A minibinder for a Teratosphaeriaceae thioesterase domain protein

The surface covered by this binder lay near the N-terminus of its target, a thioesterase domain-containing protein from Teratosphaeriaceae. It ran from a loop, across a partly hydrophobic helix, to a pair of lysines. All structures and effects here came from a predictive model, not from experiment, and real binding may differ.

Target sequence: MSAAKGYRPPAGFLDLSPEDRIRMTLTNGGDSHFYSRFLKQCKLESVKSLGPKSTTVTFRCKADPYYSNFSGNLHGGMQSAIFDMLTSIAMQAIGKKDFWVNGGVSRVLNVSYLRPAPEGIEMLVECEVVHMGKTLALLQGRMKRADDGAIISTCEHNKVAVPAKPGFKL

Starting binder, 66 residues: SEKMKKLLDILGKVIDTIKNAKGNIDKKKLKKLFHQVLDIAEEAIDDDDRKLAGAIAELISEARAQ

Structure prediction before any mutation:
Amino acid sequence: MSAAKGYRPPAGFLDLSPEDRIRMTLTNGGDSHFYSRFLKQCKLESVKSLGPKSTTVTFRCKADPYYSNFSGNLHGGMQSAIFDMLTSIAMQAIGKKDFWVNGGVSRVLNVSYLRPAPEGIEMLVECEVVHMGKTLALLQGRMKRADDGAIISTCEHNKVAVPAKPGFKL
Amino acid sequence: SEKMKKLLDILGKVIDTIKNAKGNIDKKKLKKLFHQVLDIAEEAIDDDDRKLAGAIAELISEARAQ
């Protein structure tokens, strides 16, 4: 999820637990059909804090056949979009005023595709917030088959913080 | 829909909780209602159900912050 024009969390968002922030974000989804279809079936599996600015967030989701390539596997481009969305949402586990509230923008998204994801399977997408600084965030992701844990793909995601637009109340 | 009915019932409970607060909102009850809304949202397929769930969740979040 890149910085969306006009995005602003509701009042009280920062008072929510990390789990509640992520579940609310999944419920409200993106503001486009592209993201909302996938996010509707994503569920939060777990949040594991590793430090004040480091956490691992795991999502459970399905390889929706809508996004299949012609071989019946989850399209690699969609895997990249899933990583973009879910690693960005994982930053919401670290709730701090005026700190990445708009999600910043992606500078680099590297994805390695290691195994096919047959349509219809359940997947676990493990998203690690490795570092969130004032201007730079490093996120990592692993997409795994839920039944046996085999790795489908991995990512490294570098984001740059974007200042909130003037006039926004946060 | 059945989920819509559940969400409207929860909305009524949220509104009652806010109206009966007399300056001291029962944040424990709002937290319980918030989780119920999120649980329903996770099982909802219909866009209208999810929109209502999201709206109720936002209302609860705002009420808890005062």
């Amino acid at each position: 999820m890149s910085a969306a024009k006009g995005y602003r969390p509701p009042a009280g968002f920062l008072d929510l637990s990390p789990e509640d922030r992520i579940r609310m974000t999944l419920t409200n989804g993106g503001d486009s059909h592209f993201y909302s279809r996938f996010l509707k079936q994503c569920k939060l599996e777990s949040v594991k804090s590793l430090g004040p600015k480091s956490t691992t967030v795991t999502f459970r989701c399905k390889a929706d056949p809508y996004y299949s390539n012609f071989s019946g596997n989850l399209h690699g481009g969609m895997q990249s979009a899933i990583f973009d969305m879910l690693t960005s949402i994982a930053m919401q586990a670290i709730g701090k005023k005026d700190f990445w509230v708009n999600g910043g923008v992606s500078r680099v998204l590297n994805v390695s595709y290691l195994r096919p994801a047959p349509e219809g399977i359940e997947m676990l997408v493990e998203c690690e917030v490795v570092h969130m600084g004032k201007t730079l965030a490093l996120l990592q992701g692993r997409m795994k088959r839920a039944d046996d844990g085999a790795i489908i793909s991995t990512c490294e995601h570098n984001k740059v913080a974007v200042p909130a637009k003037p006039g926004f109340k946060l | 829909s059945e989920k819509m009915k559940k969400l409207l019932d929860i909305l009524g409970k949220v509104i009652d909780t806010i109206k009966n607060a007399k300056g001291n909102i029962d944040k424990k009850k709002l937290k319980k209602l918030f989780h119920q809304v999120l649980d329903i949202a996770e099982e909802a397929i219909d866009d209208d159900d999810r929109k209502l769930a999201g709206a109720i969740a936002e209302l609860i979040s705002e009420a808890r912050a005062q």

The binder's second helix faced target Leu16, Asp20, Arg23, Met24, Thr27 and Lys43. Its third helix reached from target Lys40, past Asn28, to the loop around Pro10 and Ala11. Each mutant was compared with the reference, meaning the best design up to that point, initially the starting binder.

Mutant 1. L38E ranked far lower than the reference. Leu38, on the binder's second helix, had rested against target Arg23, and with glutamate there the model could not place the binder reliably. An acid beside an arginine looks attractive, but binder Asp39 and Glu42 already paired with it, so the substitution probably traded useful nonpolar contact for crowded negative charge.

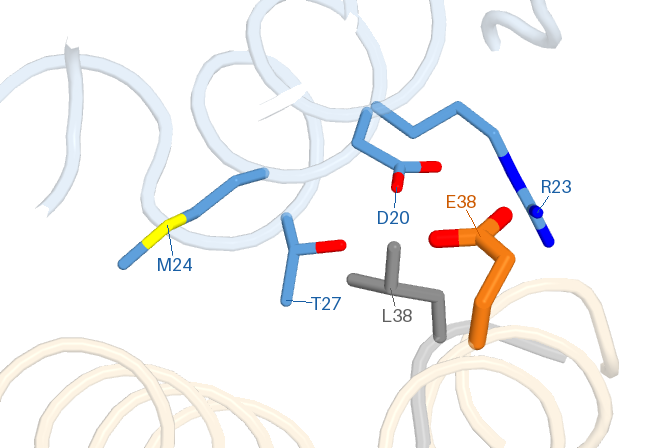
L38E overlaid on the reference pose near target Asp20, Arg23, Met24 and Thr27, with the old side chain gray, the new one orange and target residues blue. Each close-up shows one of several predicted models, with close polar atoms joined by dashes; a bond that most other predictions lack is treated as absent in the text.

Mutant 2. E58L scored far below the reference. Glu58, on the third helix, had touched target Pro10 and Met24 and hydrogen-bonded to Asn28. Leucine has no polar group to make that bond, which may be why no dependable complex emerged.

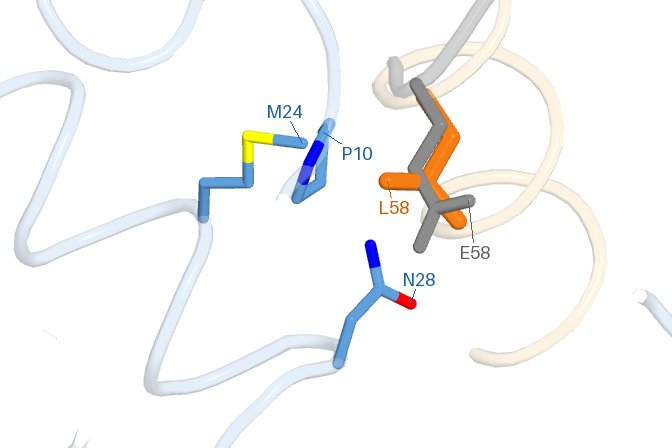
E58L with target Pro10, Met24 and Asn28.

Mutant 3. E43Y, R50N and E62M together ranked much worse. In the binder, Glu43 had formed a salt bridge with target Lys43, Arg50 had hydrogen-bonded to the backbone of target Leu26 and Lys40, and Glu62 had met target Ala11. Asparagine may be too short to replace the arginine, but the resulting pose was uncertain and no single substitution could be blamed.

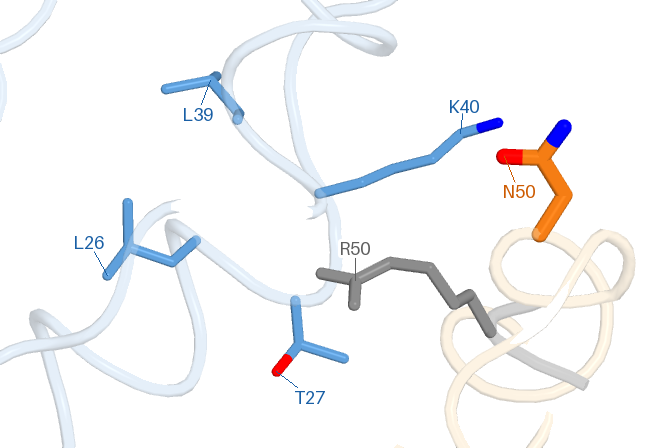
R50N overlaid on the reference pose beside target Leu26, Thr27, Leu39 and Lys40.

Mutant 4. The combination D39F, E43L and E58K was predicted to bind far more weakly, with no trustworthy placement. It removed the acids that had engaged target Arg23, Lys43 and Asn28. Losing these while adding a lysine plausibly spoiled the charge match with a rather basic surface.

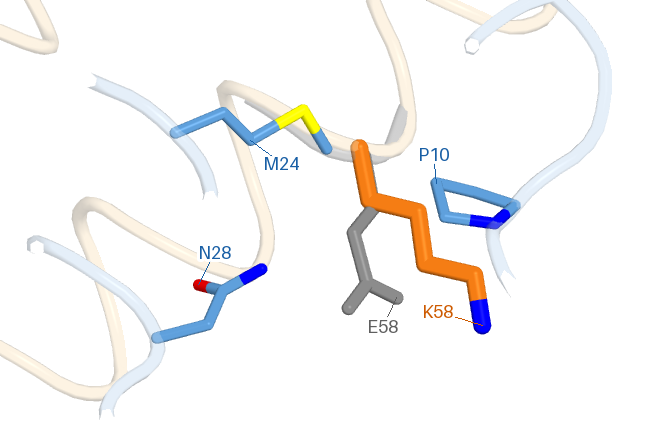
E58K overlaid on the reference pose among target Pro10, Met24 and Asn28.

Mutant 5. E43I alone ranked far lower. Isoleucine could not keep the salt bridge to target Lys43, and the binder's position became doubtful. The lost charge pair was a likely cause, although a β-branched residue also suits a helix less well.

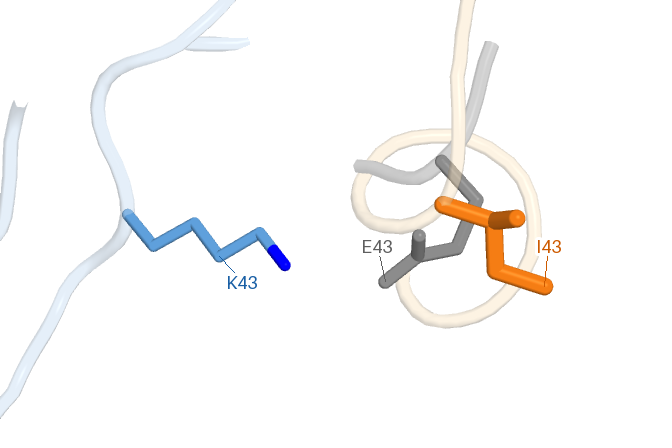
E43I overlaid on the reference pose next to target Lys43.

Mutant 6. D47S was expected to reduce affinity sharply. Asp47, early in the third helix, had paired with target Lys40, and the serine version had no well-defined binding mode. Serine is polar but neutral, suggesting that the charge itself mattered.

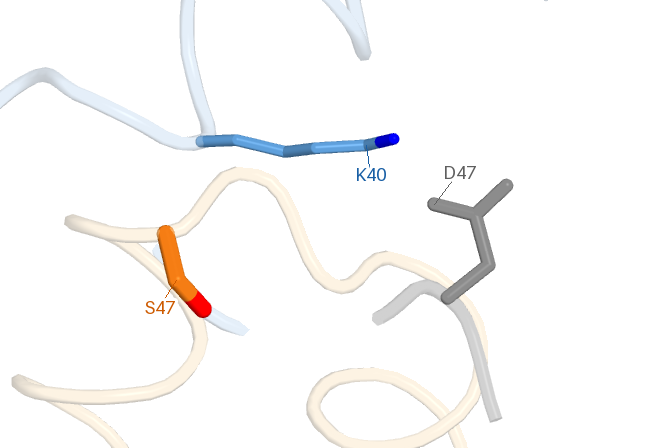
D47S overlaid on the reference pose next to target Lys40.

Mutant 7. With F34Y, the design scored far below the reference. The binder's Phe34 ring had nestled against target Leu16, Asp20 and Met24. Tyrosine added only a hydroxyl, yet the model lost confidence in the complex, perhaps because that group was hard to fit or satisfy in a largely nonpolar spot.

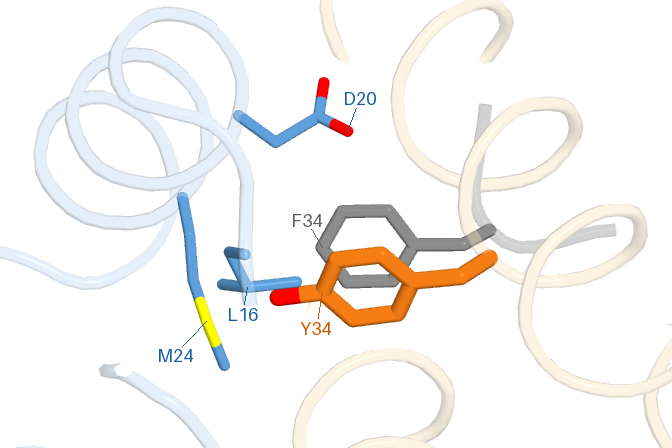
F34Y with target Leu16, Asp20 and Met24.

Mutant 8. A65N ranked lower. Near the binder's C-terminus, Ala65 had touched target Ala11, whereas asparagine contacted Gly12 instead. The hydrogen bond from binder Glu58 to target Asn28 also disappeared, so the larger side chain may have nudged the third helix.

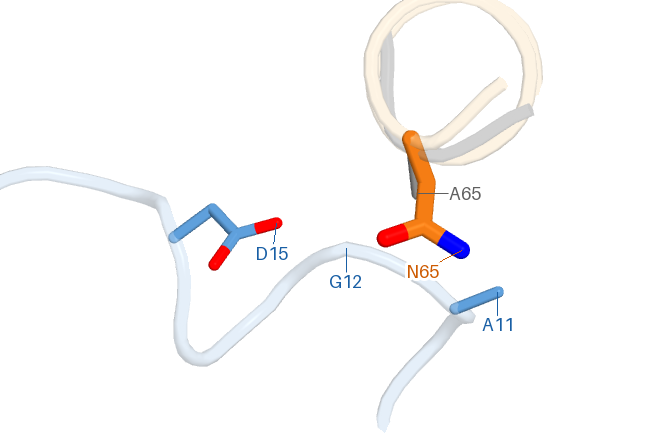
A65N with target Ala11, Gly12 and Asp15.

Mutant 9. A53F ranked much worse. Ala53, on the third helix, had only grazed target Thr27, which might suggest a gap to fill. With phenylalanine, however, the model found no convincing arrangement, and the rigid ring was probably too large for the space.

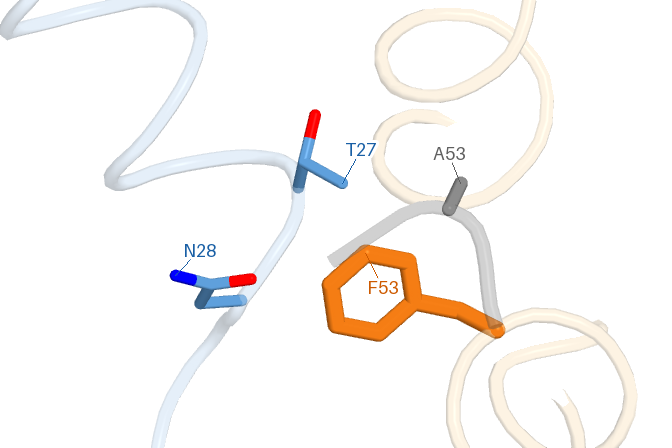
A53F overlaid on the reference pose near target Thr27 and Asn28.

Mutant 10. E43Y, D47K and S61A jointly were predicted to bind much more weakly, and the docking was unreliable. The substitutions removed the acids facing target Lys43 and Lys40, along with the hydroxyl that had bonded to the backbone of target Ala11 and Phe13. Other replacements of either acid had already been costly alone, so this result said little about Ala61.

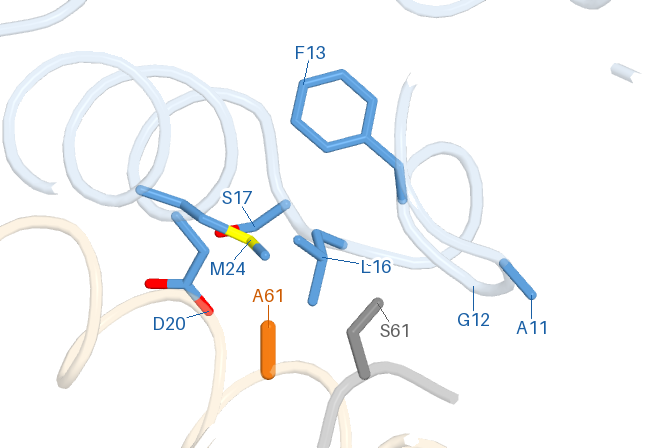
S61A overlaid on the reference pose near target Ala11, Gly12, Phe13 and Met24.

Mutant 11. D39E, E58S and E62R came in far below the reference, without a credible pose. Glutamate retained the charge that had faced target Arg23 but lengthened its reach, serine shortened the side chain facing Asn28, and arginine reversed the charge beside Ala11. Their separate effects could not be resolved.

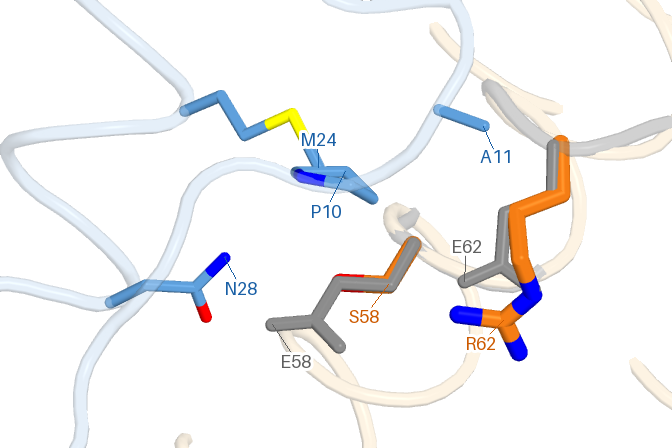
E58S and E62R with target Pro10, Ala11, Met24 and Asn28.

Mutant 12. H35Y ranked far lower. His35, on the second helix, had hydrogen-bonded to target Asp20, and the tyrosine mutant could not be positioned with confidence. Tyrosine can also donate a hydrogen bond, but its donor sits farther out and presumably missed the geometry that histidine achieved.

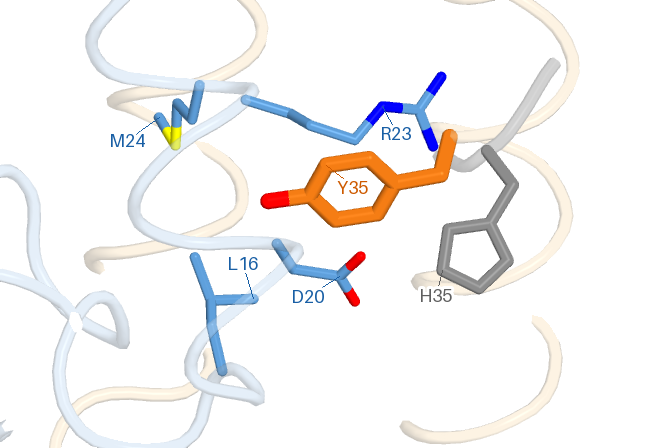
H35Y overlaid on the reference pose near target Leu16, Asp20, Arg23 and Met24.

Mutant 13. I45E ranked higher and became the reference. Ile45, in the loop between the second and third helices, had just brushed target Lys40, and glutamate made no persistent contact with the target. The contacts therefore did not explain the gain, though a polar residue may simply suit this loop better.

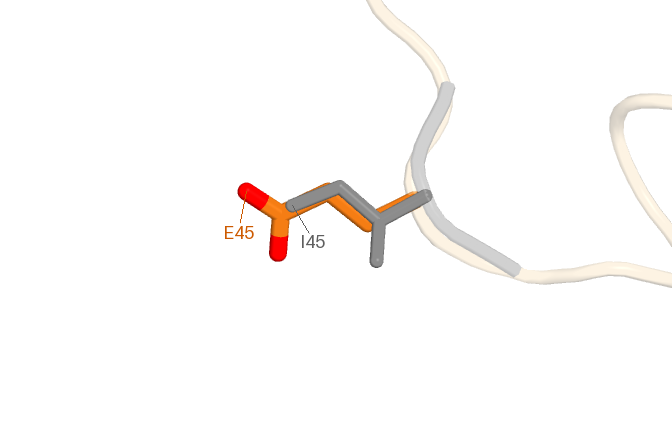
I45E, with no target residue close enough to be drawn.

Mutant 14. E42Q scored below the new reference. On the second helix, Glu42 had formed a salt bridge with target Arg23, whereas the neutral glutamine leaned against target Lys43. The backbone of binder Leu38 gained a hydrogen bond to Arg23, but this apparently did not make up for the lost charge pair.

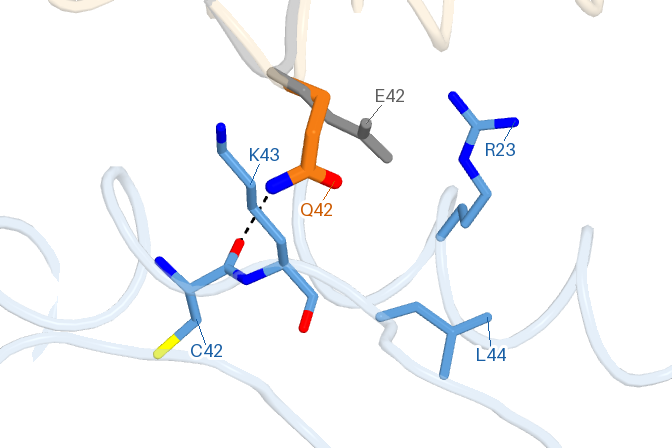
Mutation E42Q with target Arg23, Cys42, Lys43 and Leu44.

Mutant 15. A57L was expected to enhance affinity, and it joined Glu45 in the reference. Ala57, on the third helix, had scarcely reached target Met24, while leucine settled against both Met24 and Thr27. The longer nonpolar side chain probably filled space over the methionine and the threonine's methyl group.

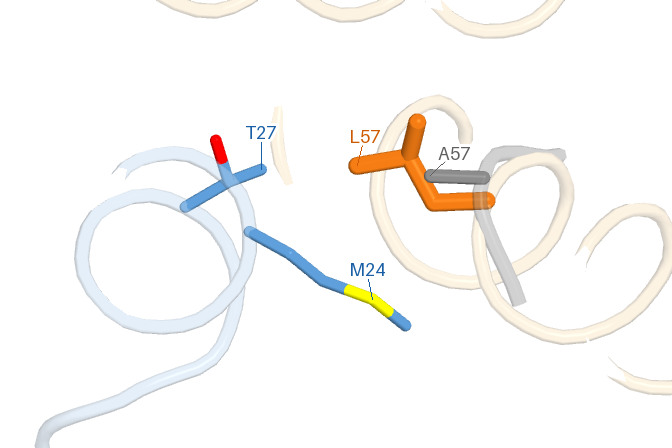
A57L with target Met24 and Thr27.

Mutant 16. E45Q, E58N and S61A together ranked better, and all were carried forward. Gln45 hydrogen-bonded through its backbone to target Lys40, which Glu45 had hardly touched. Asn58 gave up contact with target Met24, kept Pro10, and restored the hydrogen bond to Asn28 that Glu58 had lacked in the reference. Ala61 lost the serine's bonds to the target backbone and only skimmed the loop and Met24. The new bonds may have outweighed that loss, but no substitution could be credited individually.

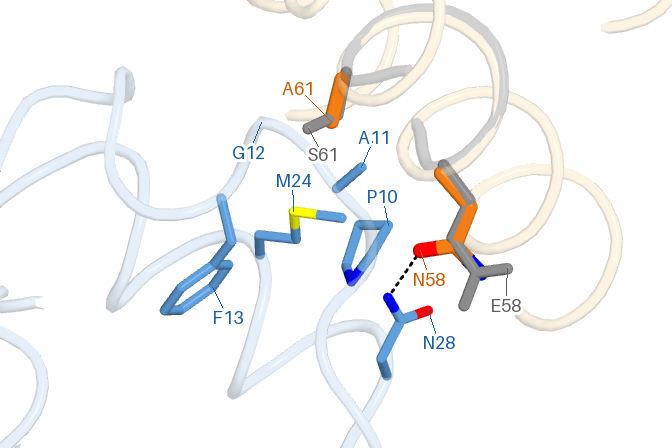
S61A and E58N with target Pro10, Ala11, Gly12, Phe13, Met24 and Asn28.

Mutant 17. Q45R, D47M and A61S together scored far below the reference. Neither Arg45 nor Met47 held a lasting target contact, so the backbone hydrogen bond and the salt bridge to target Lys40 were both gone. Ser61 touched target Pro10 without recovering its earlier hydrogen bonds. Releasing Lys40 was a plausible cause, consistent with D47S, though not isolated here.

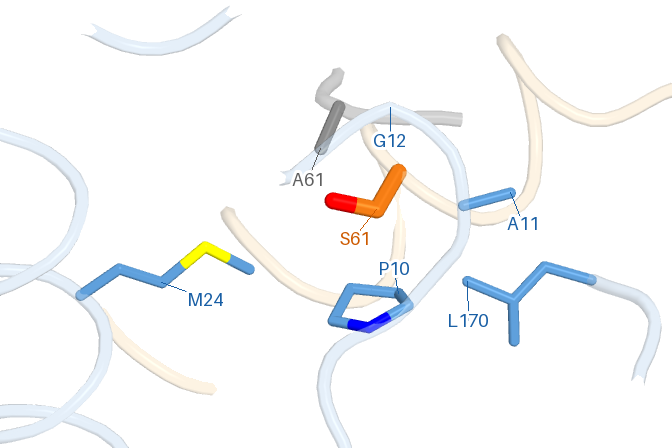
A61S with target Pro10, Ala11, Gly12, Met24 and Leu170.

Mutant 18. E42D ranked about level with the reference and was not adopted. The shorter aspartate preserved the salt bridge to target Arg23, and binder Gln45 gained a hydrogen bond to the backbone of target Lys40. Set beside E42Q, this suggested that charge mattered more than length at position 42.

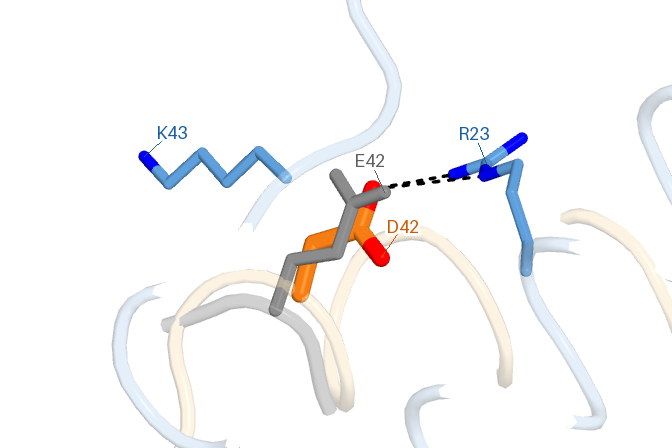
E42D with target Arg23 and Lys43.

The best design overall was mutant 16, which carried I45Q, A57L, E58N and S61A relative to the starting binder. It ranked far higher than the start, and its interface was predicted with confidence.

Final sequence: SEKMKKLLDILGKVIDTIKNAKGNIDKKKLKKLFHQVLDIAEEAQDDDDRKLAGAILNLIAEARAQ

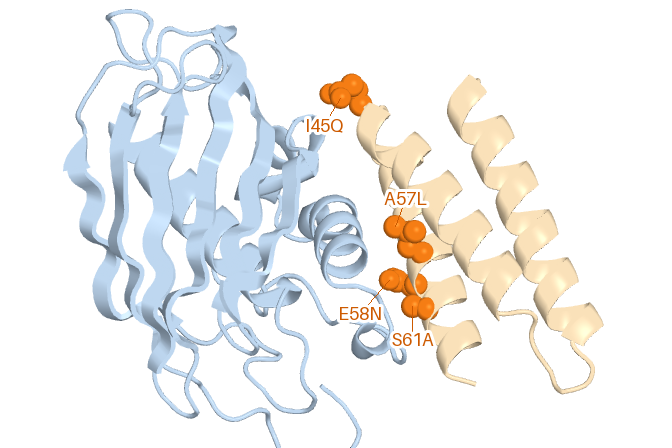
The final complex, with the target pale blue, the binder pale orange and side chains that differ from the start as orange spheres.

What the predictions favored against this target was a close-fitting nonpolar center bordered by acids. In the binder, Phe34 and Leu57 covered target Met24 and its neighbors, Leu38 lay against Arg23, and Ala41 met Thr27. Binder Glu43 and Asp47 paired with target Lys43 and Lys40, while Asp39 and either acid at position 42 engaged Arg23.

The favored polar contacts were His35 with target Asp20 and a hydrogen-bonding residue at position 58, asparagine in the best design, with target Asn28. A polar loop residue at 45 also fared well, as glutamate or glutamine. Arg50 and Glu62 kept their bonds to the target backbone, though neither was tested alone, whereas the bonds from Ser61 could be given up in the final combination.

The predictions disfavored neutralizing the acids at 42, 43 or 47, placing an acid at 38, and putting leucine at 58. They also argued against tyrosine at 34 or 35 and against enlarging Ala53 to phenylalanine or Ala65 to asparagine. Added bulk paid off as leucine at 57, where it could reach the target's nonpolar surface.